# Editing a nanobody against a Holliday junction resolvase, round by round

The target is a Holliday junction resolvase from Nanoarchaeota; the sequence shown may be one domain of it.

Target: MANNYKIGYYYERKVKSILEKQGYTTWRTPGSHSPIDIIALSRDGKIKLIQVKRNRKKIKLHNINYMDLYQLYNLVKYYEKSQNIDIEVWIFNENNLDIYNKNDILNIKNAISLQS

Starting binder, a nanobody: QVQLVESGGGSVQAGGSLRLSCVASGDTLRIQGMGWFRQAPGKEREGVAALRKAVESYYYADSVKGRFTVSLDNAKNTVYLQMNSLKPEDTALYYCAATNVGGRVTLGPKQFDYWGQGTQVTVSA

Predicted complex (target, then binder):
């Protein structure tokens, strides 16, 4: 059932287009086991690691798949102090885009604990 | 390119209420934060209220807490400022502002990339 709403190439290409207009070089990640869908590199060497989600209804960060969220949290924790690596979740809802950053992901620790 | 157009300013007696609106148009999908600033004659521009869209965080200047409420109608790309219990000290030109960087939403004006032309609010004693 989750696969019926999997973000396809359309929304990932939309993320790439937005970032490329801002001067990033972007790649889609291969495979389905990565918590990151898009890698973006700026001219000054900064890196964005982006998970792309789509949902018909507006959802908050803690409502995404628990295993994806757990993997994102661990990745953010590992790079917590990096000034050059941003980790983001981009959630598309019809005519809306919400972007969550490293600090948002770190702050869901209590939500993960309450859900488990 | 984002355009911001404020409306709803005017004159009101102390104790009254006004509701400001700010409509965003253009490349609005990436907007992650919006806020209201004000500037009285002879003073520096100051942050009044701001919100961060994704996390639904709200920020208010101490001078307006409990009296002003910022809100967003995401479907209309419109941010509102409900101003209650207005005081003569609230007289100022009120500006709408927006940013694409949600982690930098504060009451500091340097964190905002897009600005409206302002709408005048005048509160008489």
């Amino acid at each position: 059932m989750a696969n019926n709403y999997k973000i396809g190439y359309y929304y990932e290409r939309k993320v790439k287009s937005i970032l490329e207009k801002q001067g990033y070089t972007t790649w889609r990640t291969p495979g389905s086991h990565s918590p990151i869908d898009i890698i973006a590199l700026s001219r000054d060497g900064k890196i964005k690691l982006i998970q792309v989600k789509r949902n018909r209804k507006k959802i908050k960060l803690h409502n995404i798949n628990y295993m994806d969220l757990y993997q994102l949290y661990n990745l953010v924790k590992y790079y917590e102090k990096s000034q050059n690596i941003d980790i983001e979740v981009w959630i598309f809802n019809e005519n809306n885009l919400d972007i969550y950053n490293k600090n948002d992901i770190l702050n869901i620790k209590n939500a993960i604990s309450l859900q488990s | 390119q984002v355009q911001l157009v404020e409306s709803g300013g005017g004159s009101v007696q102390a104790g009254g209420s006004l509701r400001l609106s700010c409509v965003a148009s253009g490349d609005t999908l990436r907007i992650q934060g919006m806020g209201w600033f004000r500037q009285a004659p002879g003073k520096e521009r100051e942050g009044v209220a701001a919100l961060r869209k994704a996390v639904e965080s709200y920020y208010y200047a101490d001078s307006v807490k409990g009296r002003f409420t910022v809100s967003l109608d995401n479907a209309k790309n419109t941010v509102y400022l409900q101003m209650n219990s207005l005081k003569p000290e609230d007289t100022a030109l009120y500006y709408c502002a927006a940013t694409n960087v949600g982690g930098r939403v504060t009451l500091g004006p340097k964190q905002f990339d897009y600005w409206g032309q302002g709408t005048q609010v005048t509160v008489s004693a």

The structures here are computed models, and every effect on binding comes from a computed interface score, not an experiment. Numbering runs sequentially along each chain as shown, not by an antibody scheme.

## Round 1: glutamine 32 to tryptophan, glycine 103 to threonine

With glutamine 32 changed to tryptophan and glycine 103 to threonine, the binder's predicted affinity decreased greatly relative to the baseline, here the starting design. In CDR1, the first binding loop, Gln32's side chain had hydrogen-bonded to the backbone of the target's Leu97 and Ile99. Gly103, in CDR3, made only slight contact with the target's Asn101. The variant gave no binding arrangement the model trusted, so its new contacts can't be read. Tryptophan is bulkier and can't replace glutamine's paired hydrogen bonds, a plausible part of the problem. The baseline stayed.

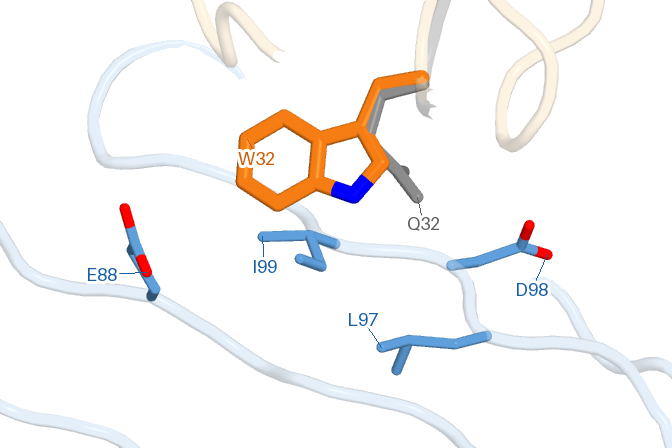
Binder glutamine 32 (gray) to tryptophan (orange), laid onto the earlier pose beside the target's Glu88, Leu97, Asp98 and Ile99 (blue). These views use one predicted model apiece and draw its polar contacts as dashes; some don't hold up in repeat predictions, and the text doesn't count them.

## Round 2: leucine 29 to asparagine, glutamate 56 to glutamine

After the edits leucine 29 to asparagine and glutamate 56 to glutamine, the binder showed a large predicted loss in affinity relative to the baseline. Leu29, in CDR1, had rested against the target's Asn96 and Leu97. Glu56, in CDR2, only grazed the target's Lys58 and Lys60. Again the model settled on no reliable pose. Asparagine is a poor greasy partner for Leu97, and glutamine lacks glutamate's negative charge; either could have contributed. Neither edit was kept.

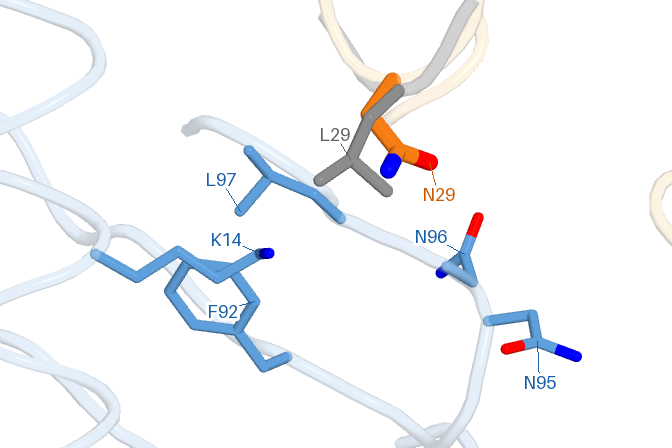
Binder leucine 29 to asparagine, laid onto the earlier pose near the target's Lys14, Phe92, Asn95, Asn96 and Leu97.

## Round 3: lysine 53 to tyrosine, alanine 54 to histidine

The predicted change in binding for lysine 53 to tyrosine with alanine 54 to histidine was a large decrease from the baseline. Both residues sit in CDR2. Lys53's side chain had hydrogen-bonded to the target's Asn96 and to the backbone of Leu97. Ala54 had nestled against the target's Asp98 and Tyr100, its own backbone hydrogen-bonding to Tyr100. No dependable pose emerged for the variant. Histidine is much larger than alanine and may not have fitted there, though the pair can't be separated. Both edits were dropped.

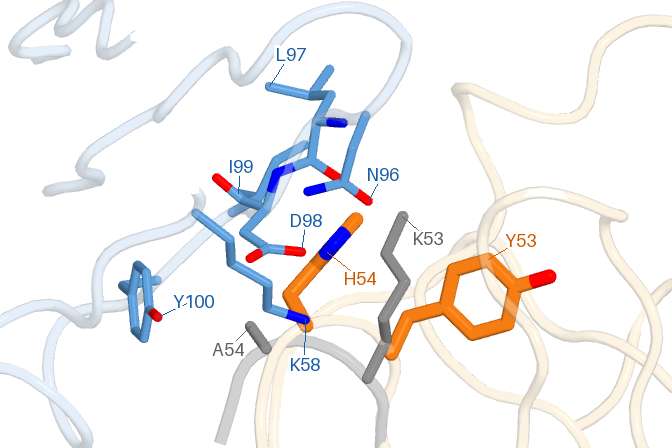
Binder lysine 53 to tyrosine and alanine 54 to histidine, laid onto the earlier pose near the target's Lys58, Asn96, Leu97, Asp98, Ile99 and Tyr100.

## Round 4: leucine 29 to histidine, arginine 52 to lysine

Given leucine 29 to histidine and arginine 52 to lysine, the variant was predicted to fall far short of the baseline in binding the target. Leu29 had lain against the target's Asn96 and Leu97, while Arg52, in CDR2, formed a salt bridge with the target's Asp104. The model could not place this variant with confidence either. Lysine keeps arginine's positive charge, so lost charge is not an obvious cause; histidine's greater polarity beside Leu97 may have mattered. The baseline was unchanged.

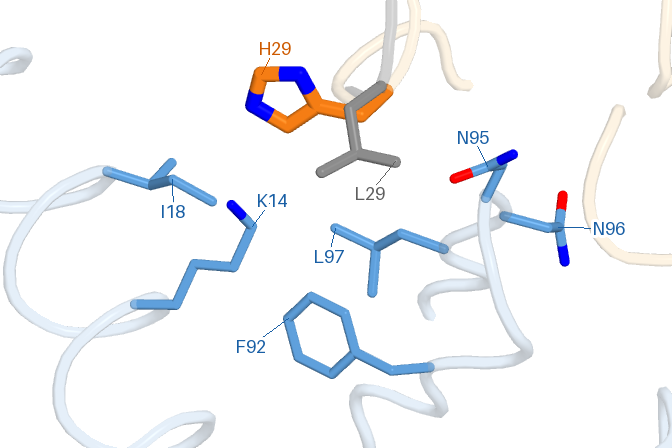
Binder leucine 29 to histidine, laid onto the earlier pose near the target's Lys14, Ile18, Phe92, Asn95, Asn96 and Leu97.

## Round 5: arginine 30 to valine, glutamate 56 to aspartate

Carrying arginine 30 to valine and glutamate 56 to aspartate, the binder was predicted to attach to the target more firmly than the baseline. In CDR1, Arg30 had packed on the target's Ile18; Val30 touched Ile18 and Gln22 only lightly. Asp56 held no lasting contact, and Lys53 lost its hydrogen bond to the target's Asn96. Valine is a greasier match for Ile18, but the contacts thinned overall and don't account for the gain. Both edits were carried forward, with their separate effects unknown.

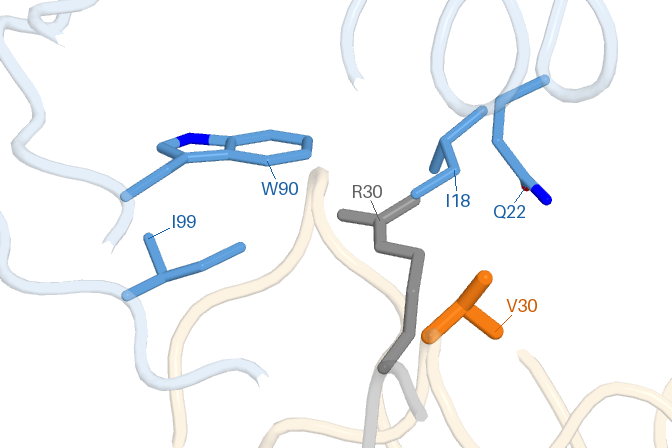
Binder arginine 30 to valine, near the target's Ile18, Gln22, Trp90 and Ile99.

## Round 6: valine 55 to threonine

The variant with valine 55 changed to threonine was scored against the new baseline, and its predicted binding was judged better. Position 55, in CDR2, packed on the target's Tyr100 both before and after. The differences lay elsewhere: Leu29 also reached the target's Lys14, Lys53 regained its hydrogen bond to Asn96, and Asp56 formed a salt bridge with Lys60. Threonine is close to valine in size but more polar, which may explain why the packing survived. This single edit joined the baseline.

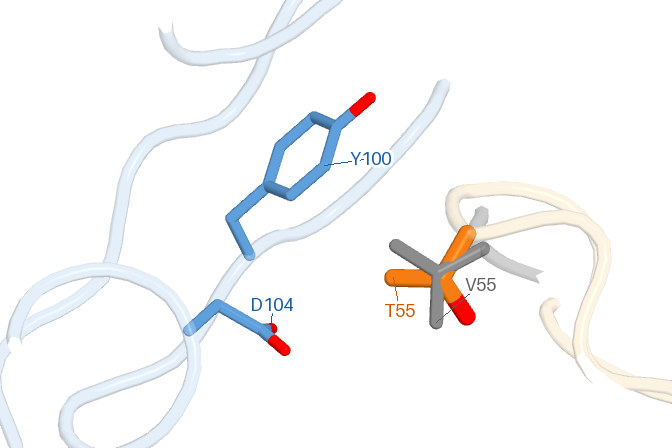
Binder valine 55 to threonine, near the target's Tyr100 and Asp104.

## Round 7: aspartate 113 to alanine

With aspartate 113 changed to alanine, the binder's predicted affinity matched the baseline. This CDR3 residue had no steady contact with the target, and neither did its replacement. Removing a negative charge here seems to have cost nothing because the side chain was not engaging the target. The edit was not adopted.

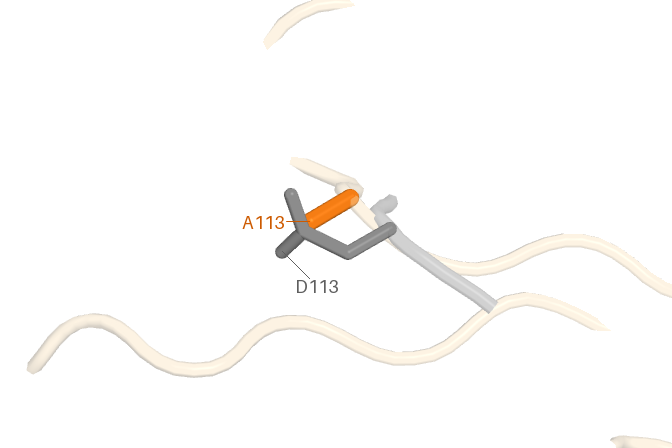
Binder aspartate 113 to alanine, with no target residue close enough to be drawn.

## Round 8: alanine 54 to arginine, valine 101 to methionine

After alanine 54 to arginine and valine 101 to methionine, the binder showed a large predicted loss in affinity relative to the baseline. Ala54 had again sat against the target's Asp98 and Tyr100, with its backbone hydrogen bond to Tyr100. Val101, in CDR3, had packed on the target's Ile18, Trp90 and Ile99. The modelled complex was too uncertain to show what replaced them. Arginine is far larger than alanine, so crowding at position 54 is a reasonable suspicion, as it was for histidine. Neither edit was kept.

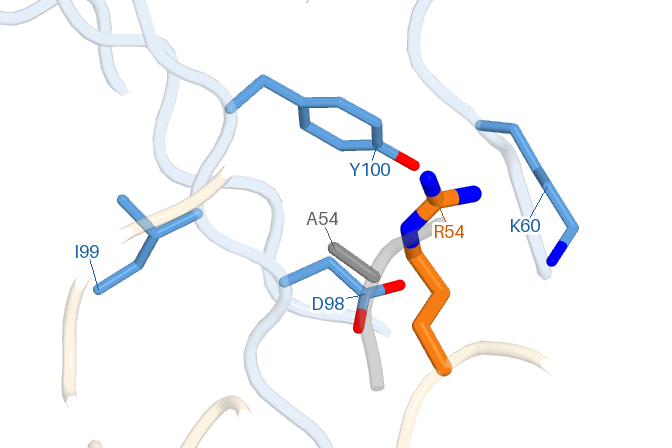
Binder alanine 54 to arginine, laid onto the earlier pose near the target's Lys60, Asp98, Ile99 and Tyr100.

## Round 9: aspartate 56 to glutamate, arginine 104 to aspartate

The predicted change in binding for aspartate 56 to glutamate with arginine 104 to aspartate was none to speak of against the baseline. Glu56 bridged to the target's Lys58 where Asp56 had bridged to Lys60. Arg104, in CDR3, had no steady contact; the binder's new Asp104 came close to the target's own Asp104, a pairing of like charges. Gln32 gained packing on the target's Asp98, while Val101 lost its contacts with Ile18, Trp90 and Ile99. Either acid can pair with a lysine, which may be why position 56 tolerated the swap. The baseline stood.

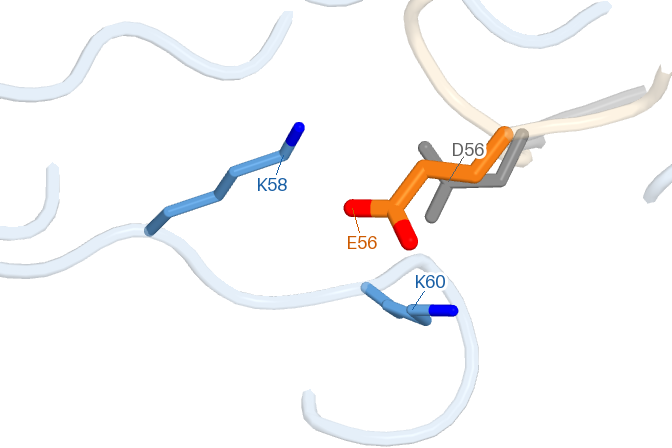
Binder aspartate 56 to glutamate, near the target's Lys58 and Lys60.

## Round 10: arginine 104 to aspartate

Given arginine 104 to aspartate alone, the variant was predicted to about equal the baseline in binding the target. The contacts shifted as in the previous round: the binder's Asp104 neared the target's Asp104, Gln32 packed on Asp98, and Val101 lost its three partners. Like charges repel, so the gain at Gln32 may have offset that cost and Val101's losses. The edit was not carried forward.

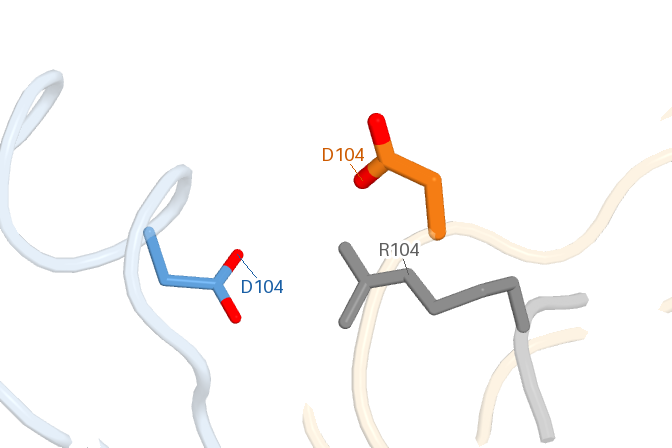
Binder arginine 104 to aspartate, with the old binder laid onto the new pose, near the target's Asp104.

## Round 11: leucine 29 to alanine, valine 101 to leucine

Carrying leucine 29 to alanine and valine 101 to leucine, the binder was predicted to attach to the target less firmly than the baseline. Leu29 had packed on the target's Lys14, Asn96 and Leu97; Ala29 only brushed Leu97. Leu101 kept Ile18 and Trp90, lost Ile99 and picked up Gln22. Alanine's smaller side chain offers less greasy surface, a likely contributor, though the edits were not tested apart. Both were set aside.

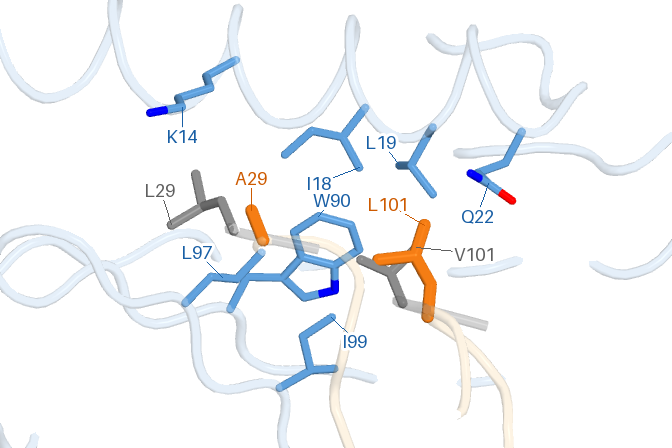
Binder leucine 29 to alanine and valine 101 to leucine, near the target's Lys14, Ile18, Leu19, Gln22, Trp90, Leu97 and Ile99.

## Round 12: glycine 102 to alanine, arginine 104 to aspartate

The variant with glycine 102 changed to alanine and arginine 104 to aspartate was scored against the baseline, and its predicted binding was judged better. Gly102, in CDR3, had no steady contact; Ala102 packed on the target's Ile99. Lys53's backbone gained a hydrogen bond to Lys58, and Asp56 added a salt bridge there. Gln32 gained Asp98 and Val101 lost its partners, as with the aspartate alone. Since that edit alone had been neutral, alanine's small greasy side chain probably made the difference, at least alongside Asp104. Both edits entered the baseline.

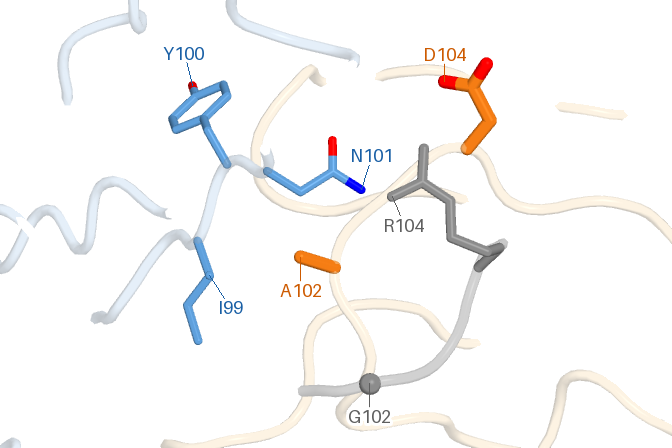
Binder glycine 102 to alanine and arginine 104 to aspartate, with the old binder laid onto the new pose, near the target's Ile99, Tyr100 and Asn101.

## Round 13: glycine 33 to arginine, glutamine 111 to glutamate

With glycine 33 changed to arginine and glutamine 111 to glutamate, the binder's predicted affinity matched the baseline. Neither position, the first in CDR1 and the second in CDR3, steadily touched the target before or after. The added charges apparently found no partner there. The baseline was kept.

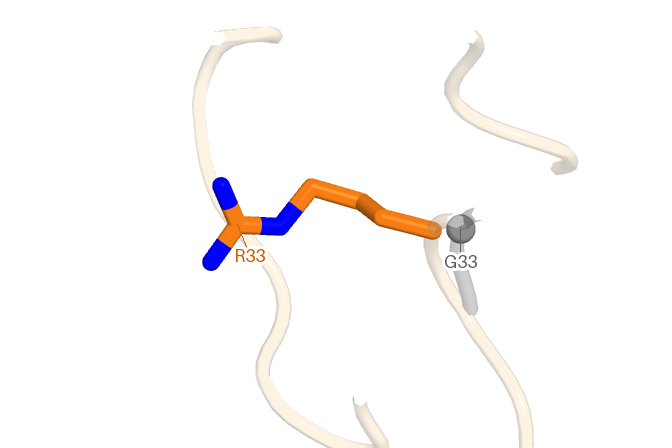
Binder glycine 33 to arginine, with no target residue close enough to be drawn.

## Round 14: glutamine 32 to phenylalanine, alanine 102 to leucine

After glutamine 32 to phenylalanine and alanine 102 to leucine, the binder showed a large predicted loss in affinity relative to the baseline. Phe32 still packed on the target's Ile99 but lost Asp98 and the hydrogen bonds to the backbone of Leu97 and Ile99. Leu102 left Ile99 for Lys48 and Trp90. Lys53 lost its hydrogen bonds to Lys58 and Asn96, and Asp56 its salt bridge with Lys58. Phenylalanine's side chain can't hydrogen-bond as glutamine's does, a probable part of the loss. Neither edit was kept.

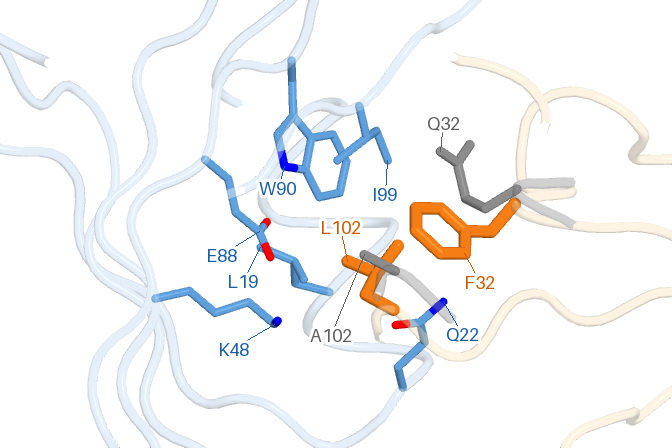
Binder glutamine 32 to phenylalanine and alanine 102 to leucine, with the old binder laid onto the new pose, near the target's Leu19, Gln22, Lys48, Glu88, Trp90 and Ile99.

## Round 15: lysine 53 to leucine, aspartate 56 to leucine

The predicted change in binding for lysine 53 to leucine with aspartate 56 to leucine was a decrease from the baseline. Lys53's hydrogen bonds to the target's Lys58, Asn96 and Leu97 disappeared, leaving Leu53 a faint touch on Lys58. Leu56 lost the salt bridges with Lys58 and Lys60. Gln32's packing on Asp98 and framework Asn74's hydrogen bond to Asn96 went too. Leucine has neither charge nor polar groups in its side chain, which fits these losses. Both edits were rejected.

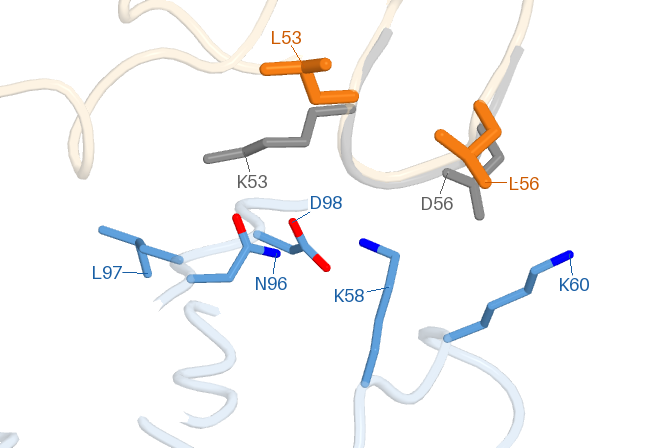
Binder lysine 53 to leucine and aspartate 56 to leucine, near the target's Lys58, Lys60, Asn96, Leu97 and Asp98.

## Round 16: glycine 33 to arginine, lysine 110 to serine

Given glycine 33 to arginine and lysine 110 to serine, the variant was predicted to about equal the baseline in binding the target. Lys110, in CDR3, had no steady target contact, nor did Ser110 or Arg33. Losing a positive charge at 110 probably mattered little for that reason. The baseline remained.

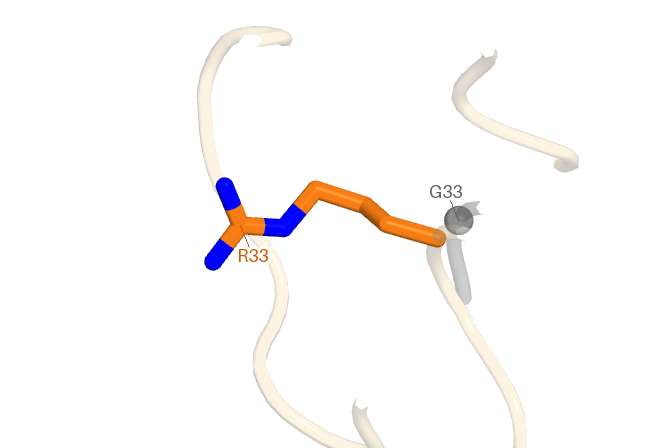
Binder glycine 33 to arginine in the variant that also carries lysine 110 to serine, with no target residue close enough to be drawn.

## Round 17: glycine 33 to arginine

Carrying glycine 33 to arginine alone, the binder was predicted to attach to the target about as firmly as the baseline. Arg33, like Gly33, made no steady contact with the target, which probably explains the indifference. The edit was not adopted.

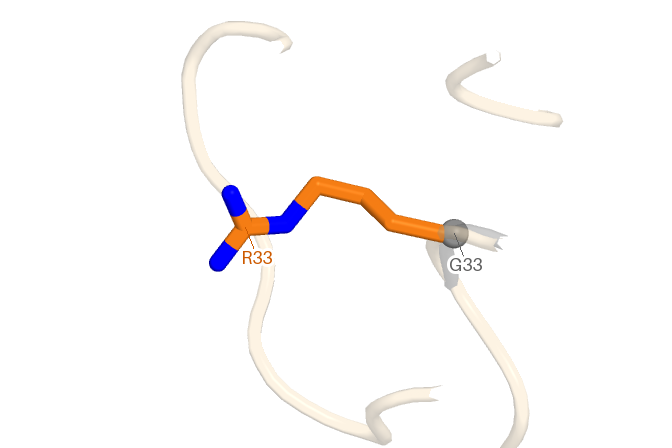
Binder glycine 33 to arginine as a single edit, with no target residue close enough to be drawn.

## The final design

The best design was the round 12 variant, carrying valine 30, threonine 55, aspartate 56, alanine 102 and aspartate 104. Its predicted binding was far better than the starting design's, and its modelled interface was confident.

Final binder: QVQLVESGGGSVQAGGSLRLSCVASGDTLVIQGMGWFRQAPGKEREGVAALRKATDSYYYADSVKGRFTVSLDNAKNTVYLQMNSLKPEDTALYYCAATNVAGDVTLGPKQFDYWGQGTQVTVSA

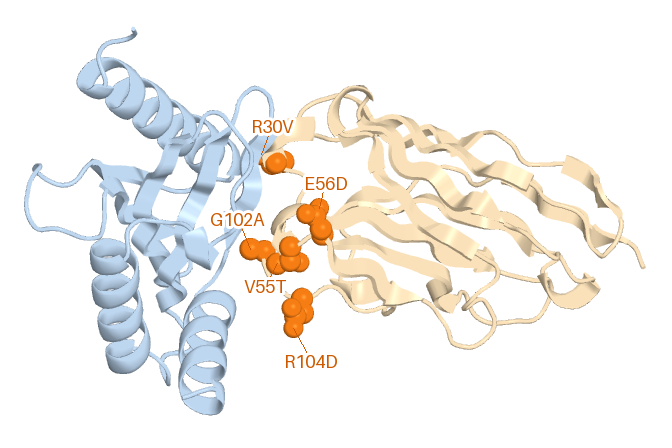
The whole final complex, with the target in pale blue, the binder in pale orange, and the side chains that differ from the start as orange spheres.

## What this target wants from a binder

The predictions favor a binder that lines up along the target's 96–100 stretch, with charged side chains reaching the lysines and aspartate beside it.

In CDR1, they favor leucine at 29, against Asn96 and Leu97; asparagine, histidine and alanine all came with losses, though always beside a second edit. Glutamine at 32 appears valuable for its hydrogen bonds to the target's backbone, and both aromatic replacements came with large losses, again in pairs. Valine at 30 is a reasonable choice near Ile18, but its benefit was never separated from that of aspartate 56.

In CDR2, the predictions favor lysine at 53 for its hydrogen bonds, small alanine at 54, and an acid at 56 facing Lys58 and Lys60. Arginine 52 pairs with the target's Asp104; lysine there was tried only alongside a leucine 29 change, so it remains an open question. Threonine at 55 has the clearest support, having improved the prediction on its own.

In CDR3, alanine at 102 looks better than glycine, while leucine there remains doubtful because it was tested only with phenylalanine 32. Aspartate at 104 was neutral alone. Positions 33 and 113 also tolerated single edits, and 110 and 111 did so alongside arginine 33; none of these four touches the target, so they offer little leverage.

What to avoid, on these predictions, is bulk at 54, aromatic rings at 32, and greasy side chains in place of the charged pair at 53 and 56.